# A nanobody against a protein-glutamate methylesterase

The starting design is a nanobody (VHH) of 124 residues, modelled with all three CDR loops against a protein-glutamate methylesterase from Sulfurimonas. The target sequence may represent a single domain.

Target: MLENSQLERVILIGASTGGPGQIEKIIKALPKLKHTTIIIAQHMALDFIASFVKRLGEHSSNSIHIIENALRLRAGEIYICQGITTIHSTNVGLEFHLTCSKEYKYNPDINALFSSFAPFVKSYKTLGIILTGIGDDGVSGCKELSLMGARTITQTQESAIVDGMPLRARQSIESIEIDDTNGIKNKIMEFCN

Starting nanobody: QVQLQESGGGLVQAGDSLRLSCAASGRTSSIEAYGWFRQAPGKEREFVAGIYRRVDTTHYADFVKGRFTISRDNVKNTVYLQMNSLKPEDTAVYYCAADALGFVEDFSDVYDYWGQGTQVTVSS

The predicted pose of the binder on its target:
């Protein structure tokens, strides 16, 4: 068991249609994380989140947690959103908040998560990733992260199962890096060092 | 909480066509992808064809070679397999499957829900 590590790096991943298989490939490749946390917002009905987390855990060197309200954000962990999730500061660090606001279009809402982290980009090395999906959820939040200095990556047309969210990210975020799924996996591993 | 029911199997001669249907019921809006699989006696179950529910992306096993076409009708919550130019080696029980978790990317993956299967027999 690793000792508690200082949180240094945060990776935020947003996905929709076609996302679970690509997320699984990324998670399977990861070594034990130390100073990095990964937070994943996958469009999925709430009653399937537990099964999703169980499946991901079968192939992971890292513990995978379903986000609960007021759960503290810790280094070396992987978190899966359930419901509309935002990140807030406390006197001891960062924590997740779950909300029931009707103003959000998606559940989980990728923009809500990504935008909520924007104030913290100057405090933590941040990587925002937009993967396969229909629509444009996550694109505006990812742009907000980019404007605050976060590194951002999305998929090529060829590697996306559905090139909705990646296309809109490429069009909207000038500095966004573009790679296929394997390249993104490798960049995640490099970022964690 | 998704139920799948196949129909349309039967006995046909080599070169004939059949159309299989799979009616989905229950929480059908949660389905991300459908697949057709088949299992011949003494063999492992193998992937035939797959289609996403919300986009027109399809995928076929190499042995299909353009003979089979997967399609869907989201109003009726039904997926179809049109099988043309049938060969004796296509003889198998054909299964419909549905992916609610969304892990199916290359369509050969494990699916969450399965039908009971329908027999297709192709005589020479």
């Amino acid at each position: 068991m690793l000792e508690n590590s200082q949180l240094e790096r945060v990776i935020l991943i947003g996905a929709s249609t076609g996302g679970p298989g690509q997320i699984e490939k990324i998670i399977k490749a990861l070594p034990k994380l130390k100073h990095t946390t990964i937070i994943i917002a996958q469009h999925m009905a709430l009653d399937f989140i537990a099964s999703f987390v169980k499946r991901l855990g079968e192939h992971s060197s890292n513990s995978i947690h379903i986000i609960e309200n007021a759960l503290r954000l810790r280094a070396g962990e992987i978190y899966i959103c359930q419901g509309i999730t935002t990140i807030h500061s406390t006197n001891v660090g960062l924590e997740f908040h779950l909300t029931c606001s009707k103003e959000y279009k998606y559940n989980p809402d990728i923009n809500a998560l990504f935008s909520s982290f924007a104030p913290f980009v100057k405090s933590y090395k941040t990587l925002g990733i937009i993967l396969t999906g229909i629509g444009d959820d996550g694109v505006s939040g990812c742009k907000e992260l980019s404007l605050m200095g976060a590194r951002t990556i999305t998929q090529t047309q060829e590697s996306a199962i559905v090139d909705g969210m990646p296309l809109r990210a490429r069009q909207s975020i000038e500095s966004i890096e573009i790679d296929d799924t394997n390249g993104i996996k490798n960049k995640i591993m490099e970022f964690c060092n | 909480q998704v139920q799948l029911q196949e129909s349309g199997g039967g006995l046909v001669q080599a070169g004939d066509s059949l159309r299989l249907s799979c009616a989905a019921s229950g929480r059908t809006s949660s389905i991300e992808a459908y697949g057709w699989f088949r299992q011949a006696p003494g063999k492992e179950r193998e992937f035939v064809a797959g289609i996403y529910r919300r986009v027109d992306t399809t995928h076929y096993a190499d042995f299909v070679k353009g003979r089979f076409t997967i399609s869907r009708d989201n109003v009726k919550n039904t997926v179809y397999l049109q099988m043309n130019s049938l060969k004796p080696e296509d003889t198998a029980v054909y299964y419909c499957a549905a992916d609610a978790l969304g892990f199916v990317e290359d369509f050969s993956d494990v699916y969450d829900y399965w039908g009971q299967g329908t027999q297709v027999t192709v005589s020479s």

Residues are numbered sequentially along each chain, not by an antibody scheme. All structures and mutation effects here are inferred from computed models, not measured.

CDR3 lies against the target's helices. Its Ala100 touches the target's Phe48, Leu101 meets Phe48 and Ser51, Phe103 rests among Pro20, Glu24, Phe52, Arg55 and Leu56, and Glu105 pairs with Lys25. From CDR1, Arg27 forms a salt bridge with the target's Asp47, and Ser30 touches Phe48. CDR2 covers the target's loops, with Tyr52, Arg54 and Val55 reaching a patch formed by Thr17, Ile134, Ile161 and Val162.

## 1. Position 102

With tyrosine in place of the binder's Gly102, predicted affinity falls sharply. The glycine, in CDR3, only grazes the target's Pro20 and Gly21, and the mutant has no reliable modelled pose. There may be too little room for a ring against this helix, or the loop may need glycine's flexibility.

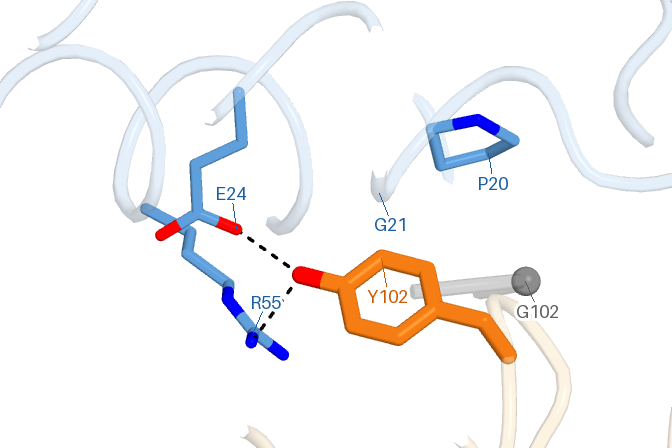
Tyrosine in place of Gly102 near the target's Pro20, Gly21, Glu24 and Arg55, with the old side chain gray, the new one orange and target residues blue. Only one of the repeated predictions is pictured each time, with dashes for its possible hydrogen bonds; the text goes by what most predictions agree on, which may be fewer bonds.

## 2. Position 110

Tyrosine in place of Val110, also in CDR3, leaves predicted affinity about level. The valine makes no consistent contact, and the tyrosine merely brushes the target's Arg55, apparently too lightly to matter. The starting design is retained.

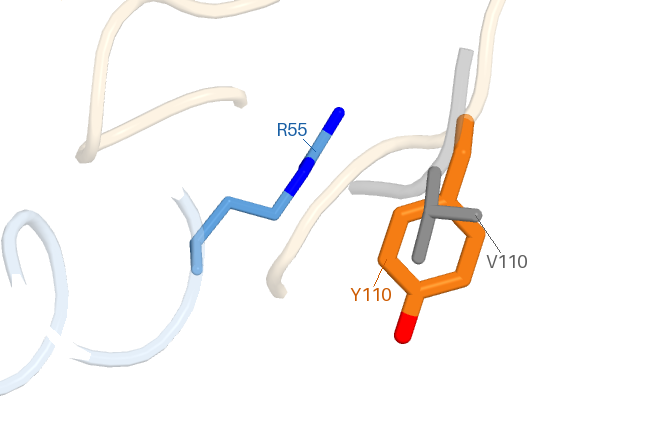
Tyrosine in place of Val110, beside the target's Arg55.

## 3. Positions 54 and 102

Valine in place of Arg54, together with methionine in place of Gly102, is predicted to diminish binding. The binder's Arg54 had hydrogen-bonded to the target's Thr17 and leaned on Ile134, but the double mutant cannot be placed with confidence. Valine lacks that polar reach and methionine could crowd the helix, so either may be responsible.

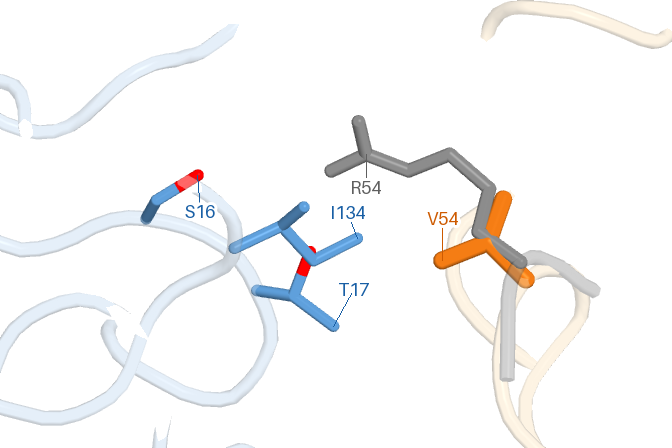
Valine in place of Arg54, near the target's Ser16, Thr17 and Ile134.

## 4. Position 27

Asparagine in place of Arg27 is predicted to be harmless but brings no gain, and it is not kept. The CDR1 salt bridge to the target's Asp47 gives way to a hydrogen bond with the same residue and a contact with Phe48. A neutral polar partner seems to serve about as well as a charged one.

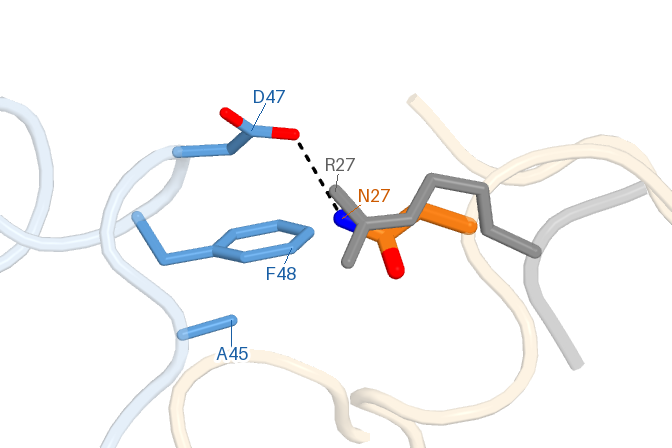
Asparagine in place of Arg27, with the target's Ala45, Asp47 and Phe48.

## 5. Position 104

Predicted affinity rises greatly with asparagine in place of Val104, making this the best design so far. Neither residue has a stable target contact, so direct interactions do not explain the gain.

Elsewhere, the binder's Tyr52 now meets the target's Gly18, and Thr57 rests on Ile161 and hydrogen-bonds to its backbone. Phe103 leaves the target's Leu56, while Glu105 loses Lys25 and Ile161. Asparagine may favor a different CDR3 shape that lets CDR2 settle more closely.

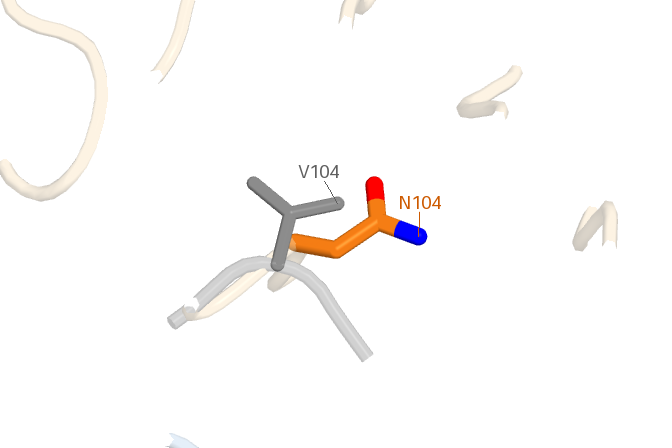
Asparagine in place of Val104, with no target residue near enough to draw.

## 6. Positions 100 and 102

Leucine in place of Ala100 and aspartate in place of Gly102 are together predicted to be very harmful. The alanine had touched the target's Phe48 and the glycine had skimmed Pro20 and Gly21; now no dependable pose emerges. The two effects cannot be separated, although every replacement of Gly102 has accompanied an uncertain pose, which suggests a tight fit there.

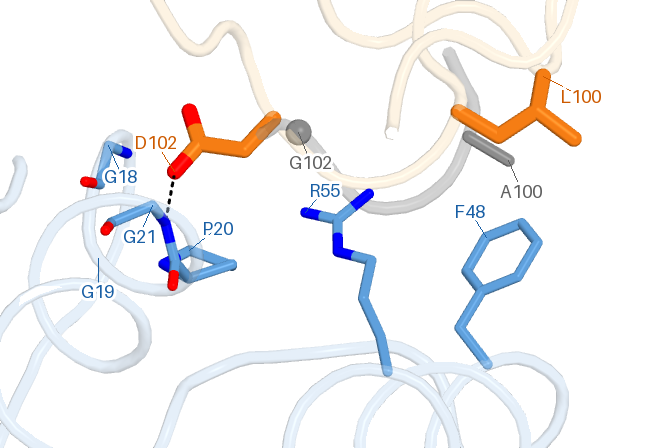
Leucine in place of Ala100 and aspartate in place of Gly102, near the target's Gly18 to Gly21, Phe48 and Arg55.

## 7. Position 54

Tyrosine in place of Arg54 is predicted to diminish binding. Arginine's hydrogen bond to the target's Thr17 and its contact with Ile134 both disappear, and the ring finds no lasting partner. A long, flexible side chain probably reaches these loops more easily.

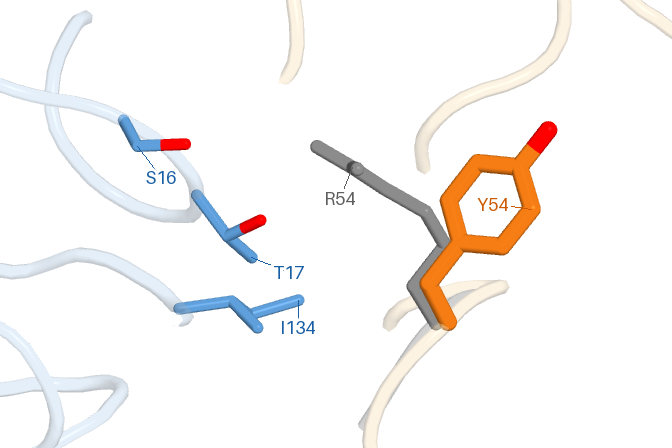
Tyrosine in place of Arg54, near the target's Ser16, Thr17 and Ile134.

## 8. Positions 104 and 106

With valine in place of Asn104 and glutamate in place of Asp106, predicted affinity falls steeply. Neither CDR3 position holds a target contact before or after. Undoing the mutation of step 5 is the likely cause, though the glutamate may contribute.

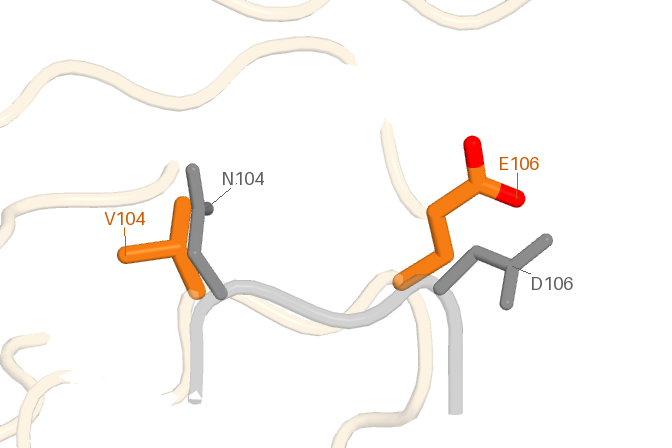
Valine in place of Asn104 and glutamate in place of Asp106, with no target residue in drawing range.

## 9. Position 110

Tyrosine in place of Val110, now alongside Asn104, is predicted to boost binding and is carried forward. Where valine just grazed the target's Arg55, tyrosine lies against both Arg55 and Glu24 and hydrogen-bonds to Glu24. The backbone of the binder's Asp109 also gains a hydrogen bond to Arg55.

The same mutation made no real difference in step 2. Asn104 is the only other change, and it presumably positions the loop so that the ring can engage.

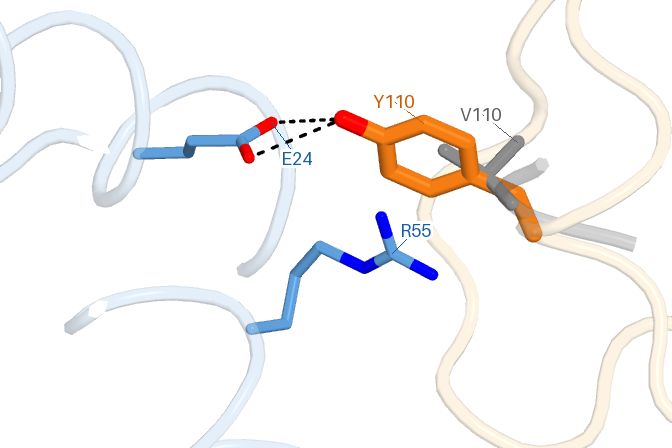
Tyrosine in place of Val110, with the target's Glu24 and Arg55.

## 10. Positions 57 and 100

Valine in place of Thr57 and valine in place of Ala100 are jointly predicted to be helpful, and both enter the best design so far. In CDR2, position 57 gives up its hydrogen bond to the backbone of the target's Ile161 but still lies against that residue. In CDR3, position 100 stays on the target's Phe48. Both partners are hydrophobic, so better nonpolar packing is plausible, but neither valine can be credited alone.

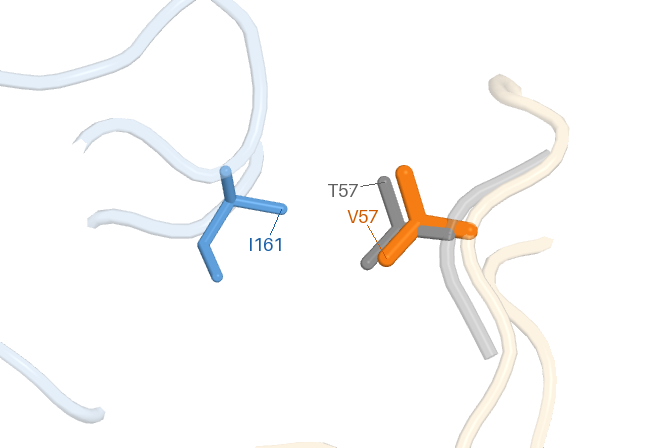
Valine in place of Thr57, beside the target's Ile161.

## 11. Position 52

Predicted affinity hardly moves with phenylalanine in place of the binder's Tyr52. Either ring sits on the target's Gly18 and Ile161, suggesting that the hydroxyl adds little. Tyrosine stays.

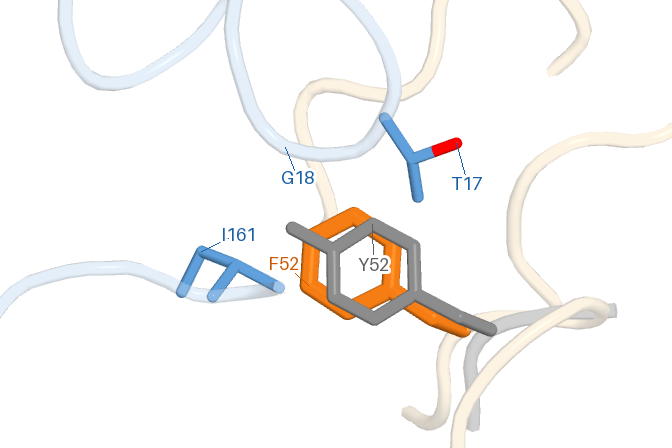
Phenylalanine in place of Tyr52, with the target's Thr17, Gly18 and Ile161.

## 12. Positions 30 and 101

Glycine in place of Ser30, combined with tyrosine in place of Leu101, is predicted to diminish binding severely. The serine had touched the target's Phe48, and the leucine had nestled among Met44, Phe48, Ser51 and Phe52. The mutant's placement is uncertain. Tyrosine may overfill that largely nonpolar site, or glycine may loosen CDR1.

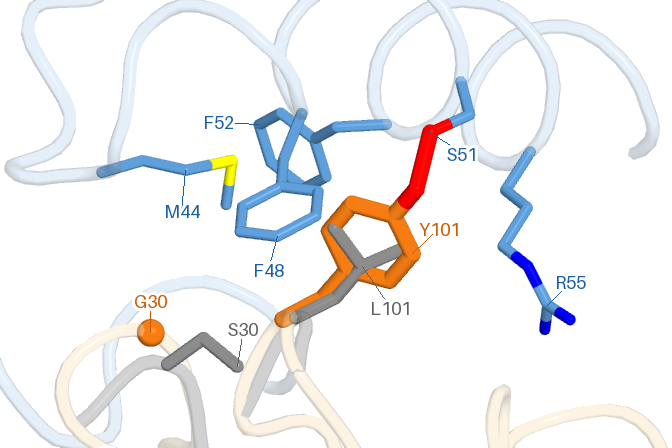
Tyrosine in place of Leu101 and glycine in place of Ser30, near the target's Met44, Phe48, Ser51, Phe52 and Arg55.

## 13. Position 110

Leucine in place of Tyr110 brings a large fall in predicted affinity. Leucine still meets the target's Arg55, but the hydrogen bond and packing with Glu24 are gone. So is a salt bridge that the binder's Asp109 makes with Arg55 in the best design so far. Nonpolar contact alone appears insufficient between these charged residues.

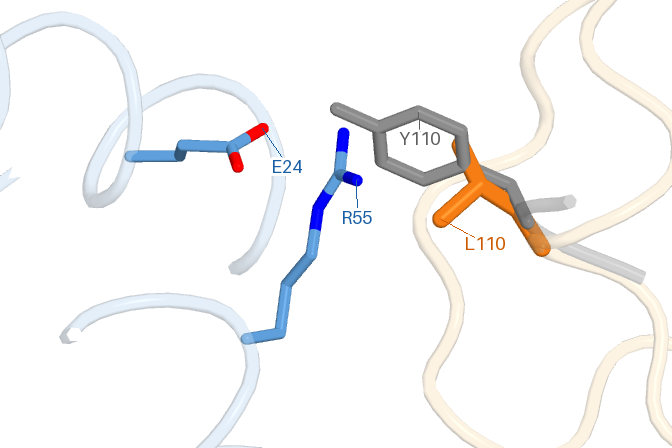
Leucine in place of Tyr110, with the target's Glu24 and Arg55.

## 14. Position 110

Tryptophan in place of Tyr110 is predicted to be strongly harmful. It too touches the target's Arg55 while losing Glu24, and the Asp109 salt bridge again breaks. The binder's Leu101 and Asp112 gain contacts with Arg55, the latter a salt bridge, without making up the loss. The comparison points to tyrosine's particular shape and hydroxyl, beyond its being aromatic.

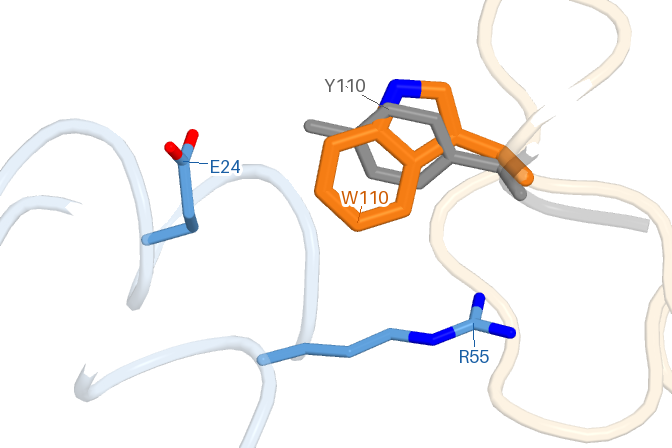
Tryptophan in place of Tyr110, with the target's Glu24 and Arg55.

## 15. Position 109

Glutamate in place of Asp109 leaves predicted affinity essentially unchanged and is not adopted. The backbone hydrogen bond to the target's Arg55 survives, while the salt bridge is lost. That bridge thus seems dispensable, making the loss of Glu24 the likelier explanation for steps 13 and 14.

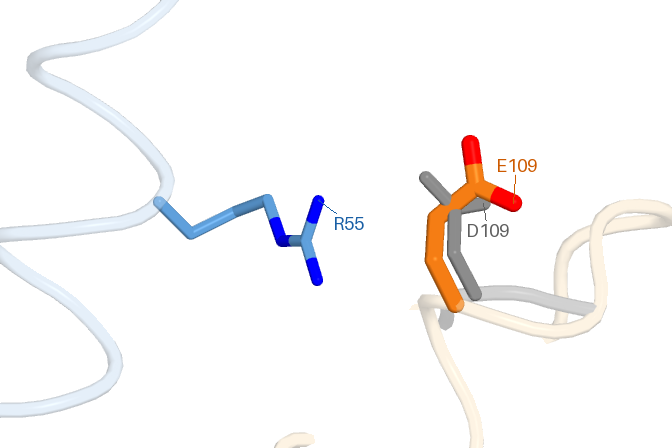
Glutamate in place of Asp109, beside the target's Arg55.

## The final design and what the target favors

The best design overall comes from step 10 and carries Val57, Val100, Asn104 and Tyr110. Its interface is modelled with confidence, and its predicted affinity is far above that of the start.

Final nanobody: QVQLQESGGGLVQAGDSLRLSCAASGRTSSIEAYGWFRQAPGKEREFVAGIYRRVDVTHYADFVKGRFTISRDNVKNTVYLQMNSLKPEDTAVYYCAADVLGFNEDFSDYYDYWGQGTQVTVSS

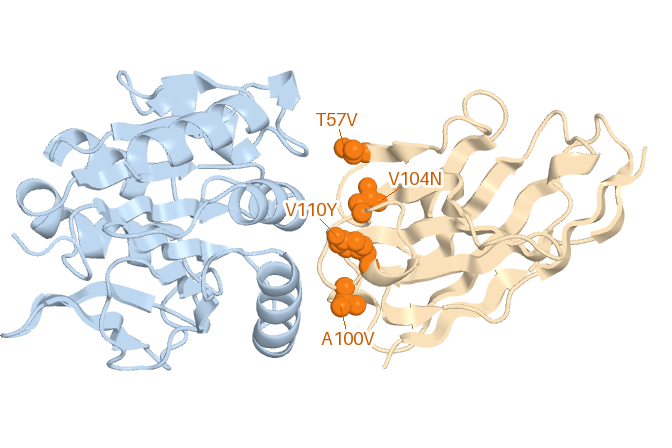
The final complex, with the target pale blue, the binder pale orange and side chains that differ from the start as orange spheres.

The predictions favor a hydrophobic CDR3 core on the target's helices: Val100 on Phe48, Leu101 among Met44, Phe48, Ser51 and Phe52, and Phe103 spanning Pro20, Gly21, Glu24, Phe52 and Arg55. Glycine is preferred at binder position 102, and asparagine over valine at 104, despite its lack of direct contact. With Asn104 present, tyrosine at 110 engages both the target's Glu24 and Arg55.

On the target's loops, the models favor the binder's long Arg54 at Ile134, compact valines at 55 and 57 against Ile134, Ile161 and Val162, and an aromatic ring at 52 over Gly18 and Ile161. Binder position 27 accepts arginine or asparagine opposite the target's Asp47, and 109 accepts either acidic residue. The binder's Glu105 ends up near the like-charged Glu24 of the target, a possible weakness that remains untested.

The predictions argue against larger residues at binder position 102, tyrosine at 54, the pairing of Gly30 with Tyr101, and replacements at 110 that give up the hydrogen bond to the target's Glu24.